# A minibinder against a streptococcal Rrf2 regulator

The target is an Rrf2 family transcriptional regulator from Streptococcus.

Target sequence: MKQSHKLSDALHILSYIALNQERLPKISSQTIADSVGTNPGLVRRLMSNLSKAGLLITKVGAAKPQLAKAPKDISFYDVFEAVETDGLLKVDESTNPDCPIGSNVPKVLPSFYQRVAKAAYDEMRAISLQDMMDEILANIGG

Starting binder: QPIPRDVLKVDEGVAWMQELIANNLSPKGKRLLRRRLAARLARHEAGLATGYTEAERRMVIRSARTLIATIDELM

Folding the sequences together gives this model.
Amino acid sequence: MKQSHKLSDALHILSYIALNQERLPKISSQTIADSVGTNPGLVRRLMSNLSKAGLLITKVGAAKPQLAKAPKDISFYDVFEAVETDGLLKVDESTNPDCPIGSNVPKVLPSFYQRVAKAAYDEMRAISLQDMMDEILANIGG
Amino acid sequence: QPIPRDVLKVDEGVAWMQELIANNLSPKGKRLLRRRLAARLARHEAGLATGYTEAERRMVIRSARTLIATIDELM
Repeated sequence: MKQSHKLSDALHILSYIALNQERLPKISSQTIADSVGTNPGLVRRLMSNLSKAGLLITKVGAAKPQLAKAPKDISFYDVFEAVETDGLLKVDESTNPDCPIGSNVPKVLPSFYQRVAKAAYDEMRAISLQDMMDEILANIGG
Repeated sequence: QPIPRDVLKVDEGVAWMQELIANNLSPKGKRLLRRRLAARLARHEAGLATGYTEAERRMVIRSARTLIATIDELM
């Protein structure tokens, strides 16, 4: 299973904005992209998704993004839902339908995957952007 | 990451961290940062941090004490 970087990049984008939105006169997508180590096009797309989900406030051309909610009220799950289109786990649907095992793996595996994903999603709901920011700042200052 | 060693950059770093402590750390975050600052302060006071001049050591100690005091005032 290959993990997407969208959640990581989105959490980084939100943390960067949260820590700099009052201090810096302008926060461009290029500035954020430099911090993340990616291109500004991807940053703009992620920021658009975060805005549509009600996590970020942006105005075209203003370079002044702001968090729409306090960091303590933004869960990792909120960010995951805003930027990820696929679930954490995918069933292989190309198994042999003429095999008793191959025809049944895709039938039974989804419920097990849902149990695993639910545990992960519940944990994501329990972890806030503030938790992450606290760790970042403690590392920077300590 | 430690506070920058250059005197001018140390002052800027301390001022920046004071702003972040006041505006961007939760109570839990303040306790975490304070614990890490106290550990760093203790290492430098005991002479256990290698690669620092005496002047740099004094700057780190002073900066850590300032930030701990900032946290304590806000808690």

All structures and outcomes here are computed predictions, not measurements of affinity.

## The two binder helices and the loop between them

The binder's N24, at the end of helix 1, lies against the target's L19 and hydrogen-bonds to the target's A18 backbone and, through its own backbone, to Q130. What does the swap N24M do?

It scores far below the starting design, which serves as the reference until something outscores it. No reliable binding arrangement emerges. Methionine is longer and lacks asparagine's amide, so it probably fits this partly polar spot poorly.

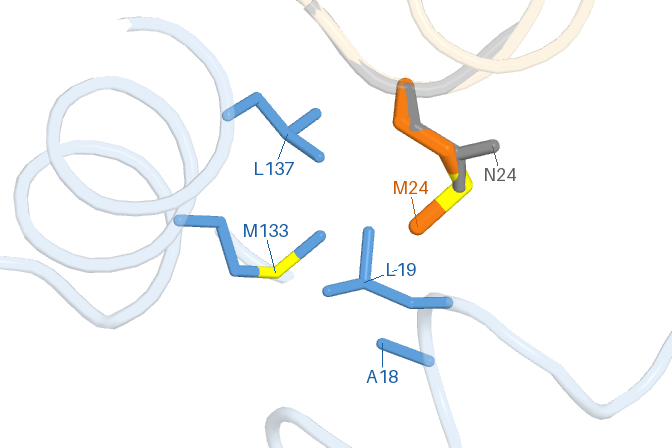
N24M, with the old side chain in gray, the new one in orange, and the target's A18, L19, M133 and L137 in blue. The close-ups each come from a single predicted structure, whose polar contacts are dashed; only those that persist from model to model count as bonds in the text.

The binder's loop residue L25 rests on the target's D134 and L137, and L33 in helix 2 on the target's A138 and G141. How do L25H and L33S fare together?

The modelled interaction gets much weaker, and the binder's placement becomes uncertain. Two polar replacements probably strip nonpolar cover from the target's last helix, though neither can be blamed alone.

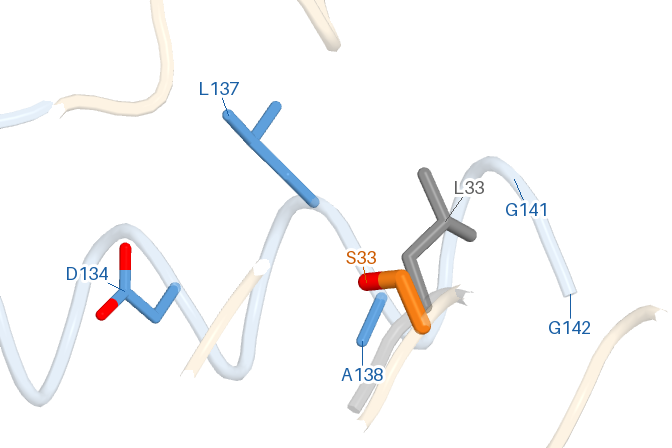
L33S beside the target's D134, L137, A138, G141 and G142.

The binder's Q1 has no lasting target contact, while L32 in helix 2 lies against the target's E135 and A138. What follows from Q1M with L32F?

The pair is computed to be highly unfavorable and yields no dependable complex. Crowding by the rigid ring at 32 is plausible, but this round does not separate the swaps.

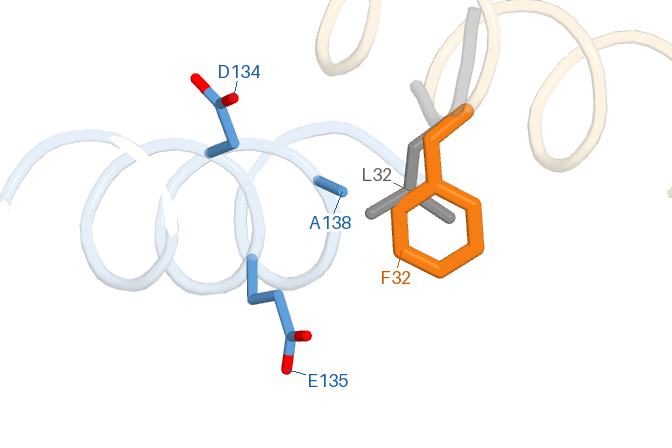
L32F near the target's D134, E135 and A138.

In helix 1, the binder's L20 touches the target's L137. What is the effect of L20Q?

The swap is predicted to improve binding and is carried into a new reference. Q20 still touches L137, and the binder's W16 now joins it, while N24 loses its bond to the target's A18. Glutamine may suit a partly exposed site by offering carbons for packing and a polar tip for water.

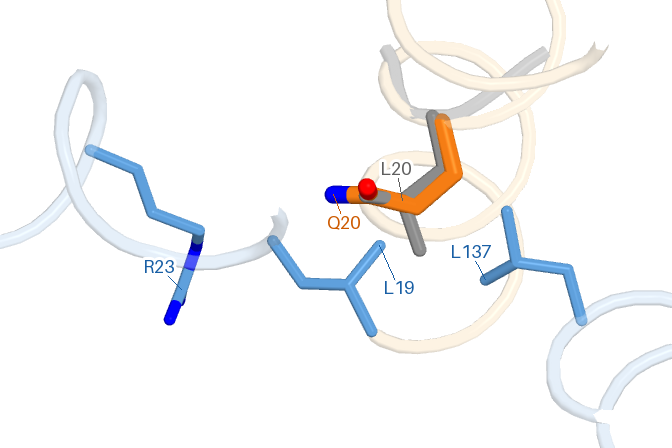
L20Q with the target's L19, R23 and L137.

The binder's neighboring E19 only grazes the target's R23, and Q20 leans on the target's L137. How does E19D with Q20F compare?

This variant is expected to be a far weaker binder, with no trustworthy placement. The ring may be too bulky, or the shorter acid may weaken helix 1.

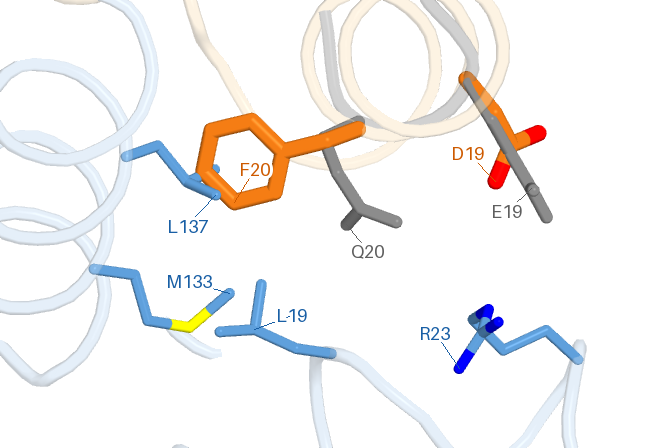
Q20F and E19D facing the target's L19, R23, M133 and L137.

Early in helix 2, the binder's G29 lightly brushes the target's D134. What happens with G29H?

It scores far below the reference, and no convincing complex forms. Glycine probably lets the helices approach more closely than a large side chain allows.

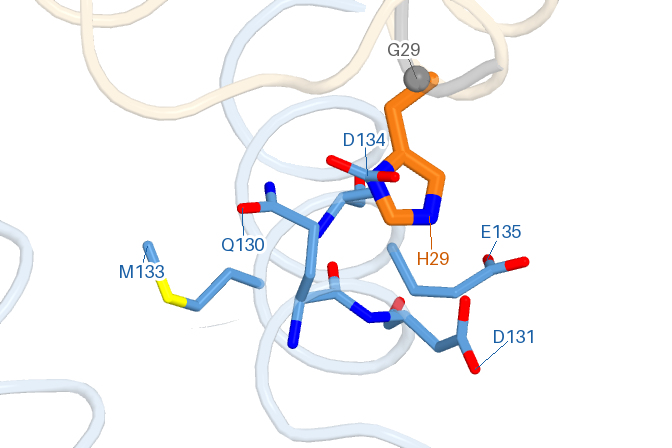
G29H opposite the target's Q130, D131, D134 and E135.

Further along helix 2, the binder's L37 just reaches the target's G141 and G142. What does L37P bring?

The swap is predicted to impair binding severely. P37 sits against G142 and the binder's R35 gains a salt bridge to the target's E135, but M17 leaves the target's L137 and G141, and L32 leaves its A138. Proline likely distorts the helix and shifts the binding face.

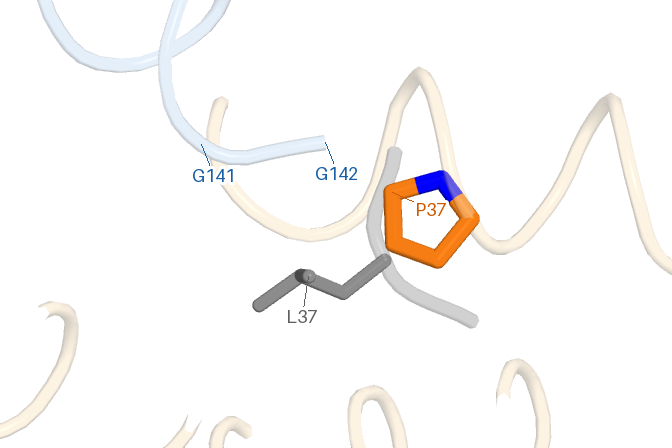
L37P next to the target's G141 and G142.

## The binder's outer loops

Neither I3 nor T50, both in binder loops, keeps any contact with the target. How does the design respond to I3L with T50K?

The pair is computed to be favorable, and both swaps join Q20 in the reference. Neither new residue holds a target contact, although the binder's M17 trades the target's L137 for I140. The contacts do not explain the gain or show which swap matters.

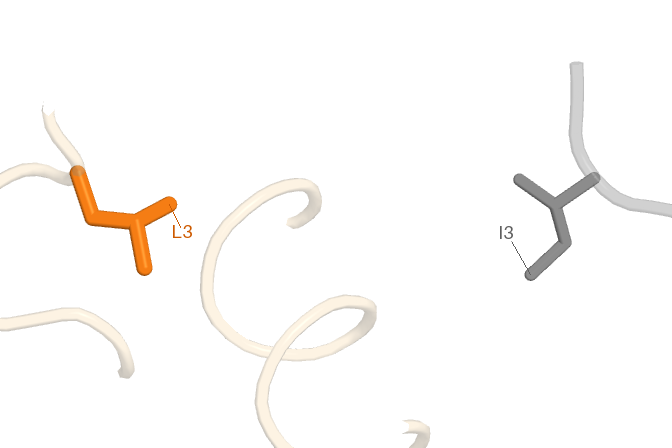
I3L, with no target residue close enough to be drawn.

The binder's loop residue L8 skims the target's G141. Where does L8E leave the design?

It scores below the reference. E8 has no lasting target contact, the binder's V7 loses the target's I140, and W16 picks up the target's R23. The charge may draw this loop toward water.

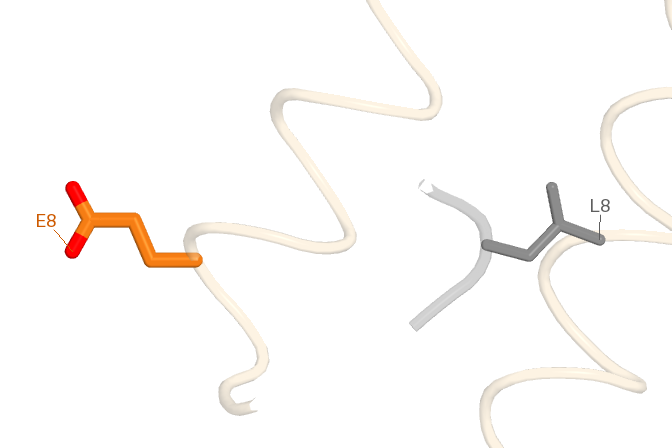
L8E on the binder, with no target residue near enough to show.

## The helical face against the target's last helix

The binder's N24 touches the target's L19 and bonds through its backbone to Q130, while K28 in helix 2 grazes the target's D131 and D134. What comes of N24S with K28R?

The modelled interaction gets weaker. S24 keeps the backbone bond but loses L19, and R28 forms a salt bridge with the target's E135. The new charge pair apparently fails to offset the lost packing.

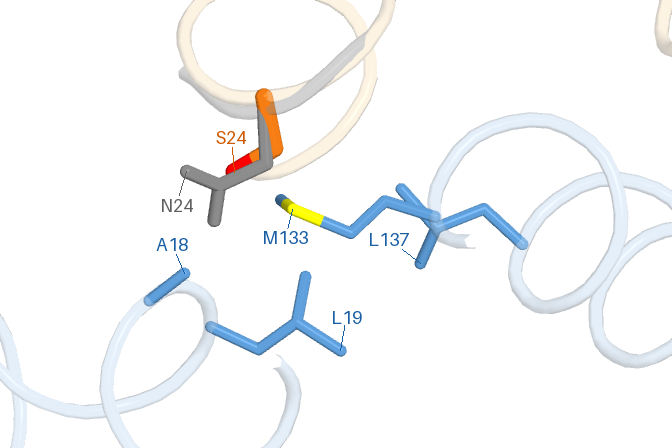
N24S among the target's A18, L19, M133 and L137.

In helix 1, the binder's M17 covers the target's I140 and G141, and N24 meets the target's L19 and Q130. How does M17L with N24L turn out?

This round is computed to be very unfavorable, leaving the binding arrangement unresolved. Leucine, like methionine, removes the polar group at 24, though a shorter reach at 17 could also contribute.

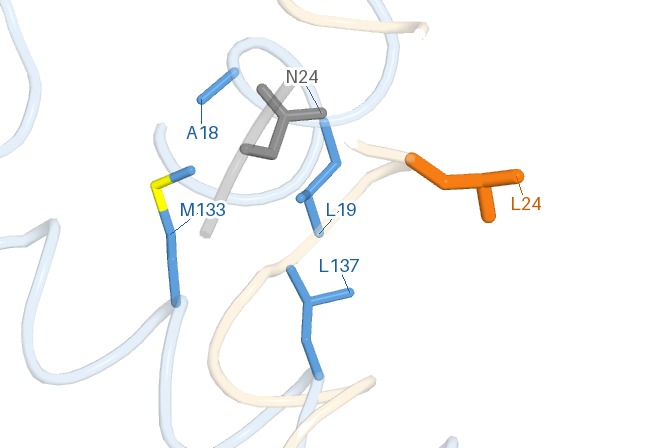
N24L beside the target's A18, L19, M133 and L137.

What does N24S do alone, at that same contact with the target's L19 and Q130?

It is predicted to impair binding. Again the Q130 bond survives and the L19 contact goes, and the binder's V7 also slips off the target's I140. Serine seems too short here, with or without K28R.

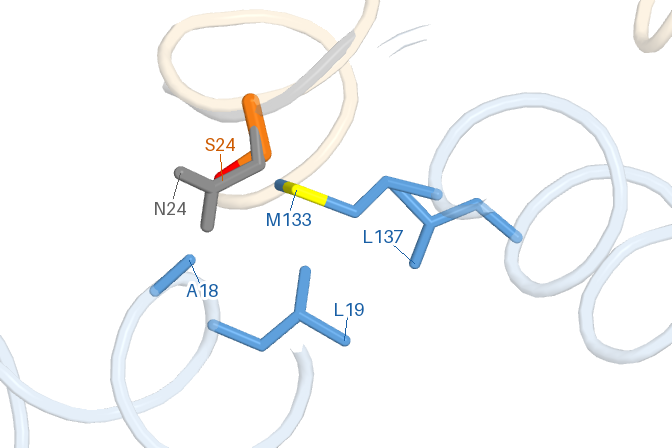
N24S shown against the target's A18, L19, M133 and L137.

The binder's Q20 touches the target's L137, and L33 covers the target's A138 and G141. What results from Q20D with L33A?

The variant is expected to be a much weaker binder and cannot be placed with confidence. Both side chains shrink, probably leaving a gap and putting a charge beside nonpolar L137; their separate costs are unknown.

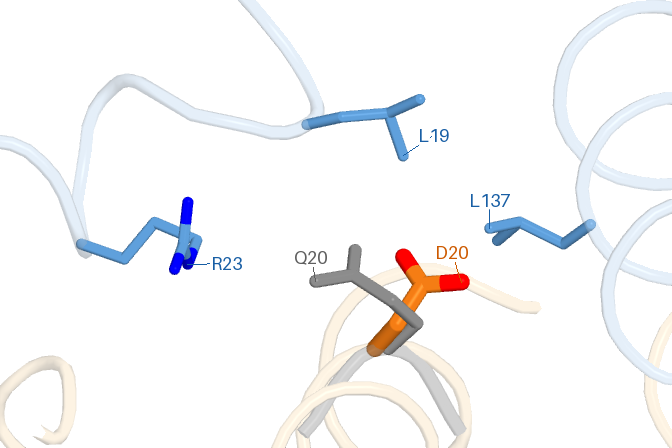
Q20D near the target's L19, R23 and L137.

What if the binder's L33, over the target's A138 and G141, instead undergoes the single swap L33M?

The design scores below the reference. M33 contacts the target's L137 and A138, the binder's L37 settles onto G141 and G142, and W16 loses L137. Branched leucine seems to fit over these small target residues better than flexible methionine.

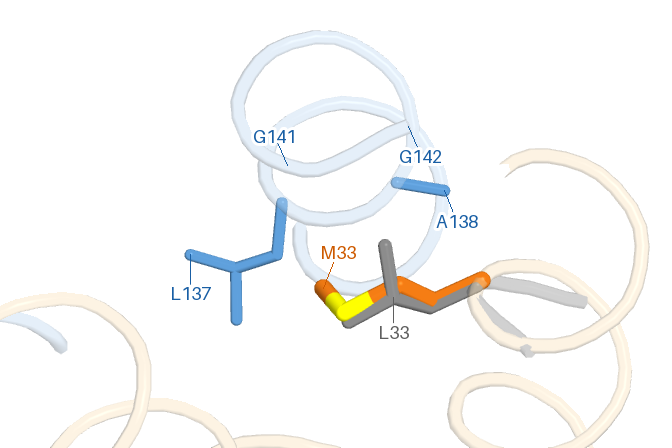
L33M with the target's L137, A138, G141 and G142.

The binder's N24 now meets the target's L19 and Q130 without its original bond to A18. How does N24M fare in this setting?

The modelled interaction again gets far weaker, with no reliable complex. Losing the A18 bond therefore seems an insufficient explanation; size and polarity probably matter as well.

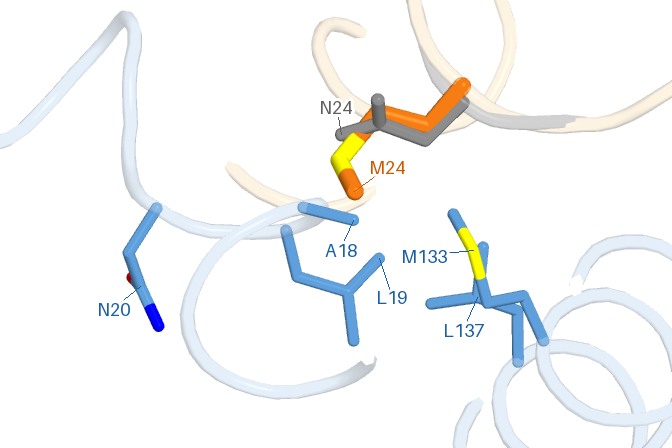
N24M amid the target's A18, L19, N20, M133 and L137.

The binder's K28 brushes the target's D131 and D134, and the backbone of G29 now hydrogen-bonds to D134. What do K28H and G29Y do together?

They are predicted to impair binding greatly, and no clear placement emerges. The earlier G29H result points to crowding at 29, although H28 may add to the cost.

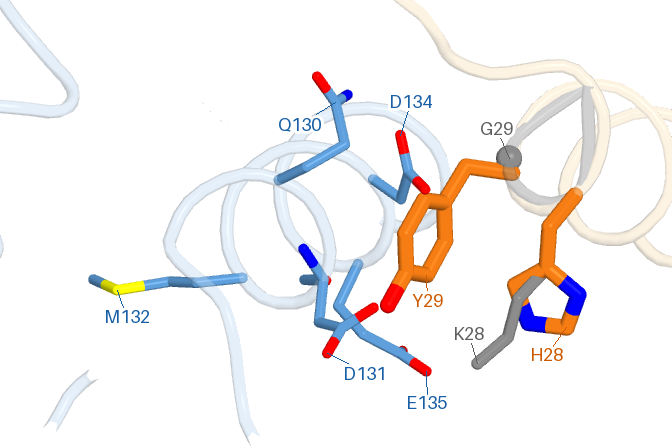
G29Y and K28H opposite the target's Q130, D131, D134 and E135.

The binder's Q20 lies against the target's L137. How does Q20V compare?

It is computed to be unfavorable. V20 still touches L137, but the binder's W16 loses that residue, and V7 and M17 lose the target's I140. Short, branched valine suits helices less well and may disturb the surrounding packing.

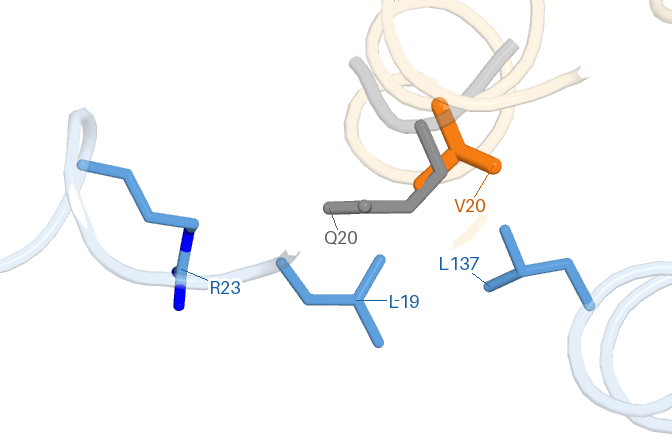
Q20V beside the target's L19, R23 and L137.

In helix 1, the binder's W16 spans the target's L137 and I140. What is the effect of W16N?

The variant is expected to be a weaker binder. N16 hydrogen-bonds to the target's R23, and Q20 to the target's L19 backbone, but the binder's E19 loses its salt bridge to R23, and V7 loses I140. The new bonds apparently cannot replace a broad nonpolar ring.

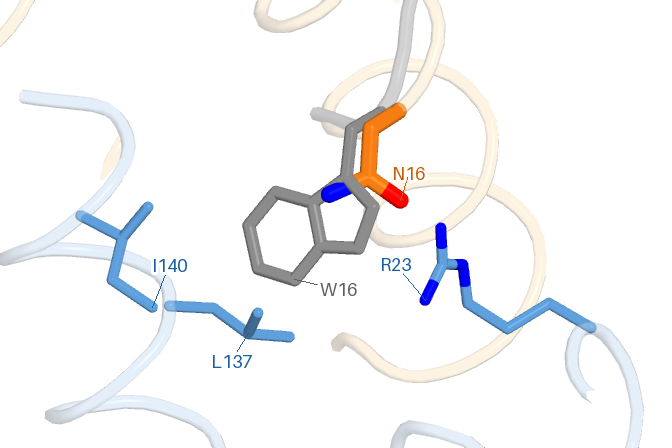
W16N with the target's R23, L137 and I140.

## The whole interface

The best design carries L20Q, I3L and T50K. It scores far above the start, and its interface is predicted with confidence.

Final binder: QPLPRDVLKVDEGVAWMQEQIANNLSPKGKRLLRRRLAARLARHEAGLAKGYTEAERRMVIRSARTLIATIDELM

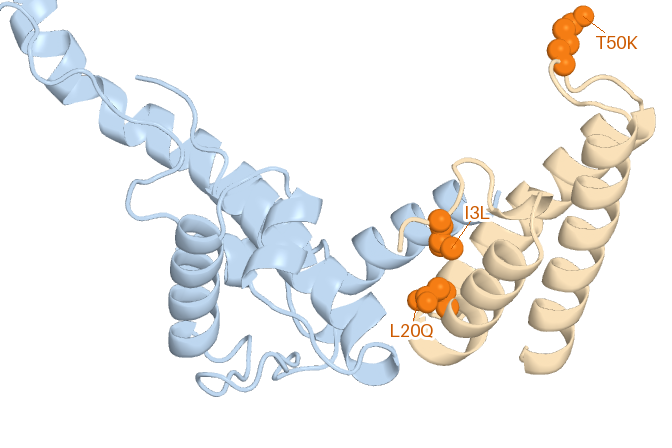
The final complex, with the target in pale blue, the binder in pale orange and the side chains changed from the start as orange spheres.

The predictions favor a binder that covers the target's last helix, from D134 to G141, with nonpolar side chains: W16, M17, L25, L32 and L33, joined by V7. Single swaps support a large ring at 16 and leucine at 33; the evidence for 17, 25 and 32 comes only from pairs.

Polar contacts surround this patch. The binder's S26 and the G29 backbone bond to the target's D134, R36 to its E135 and N139, R40 to its G142 backbone, and E19 to its R23. No round changes S26, R36 or R40.

Among the residues tried, the predictions prefer glutamine at binder position 20, asparagine at 24 and glycine at 29. They disfavor bulk at 29, methionine or serine at 24, valine at 20, glutamate at 8 and proline at 37, even when a swap brings new contacts elsewhere.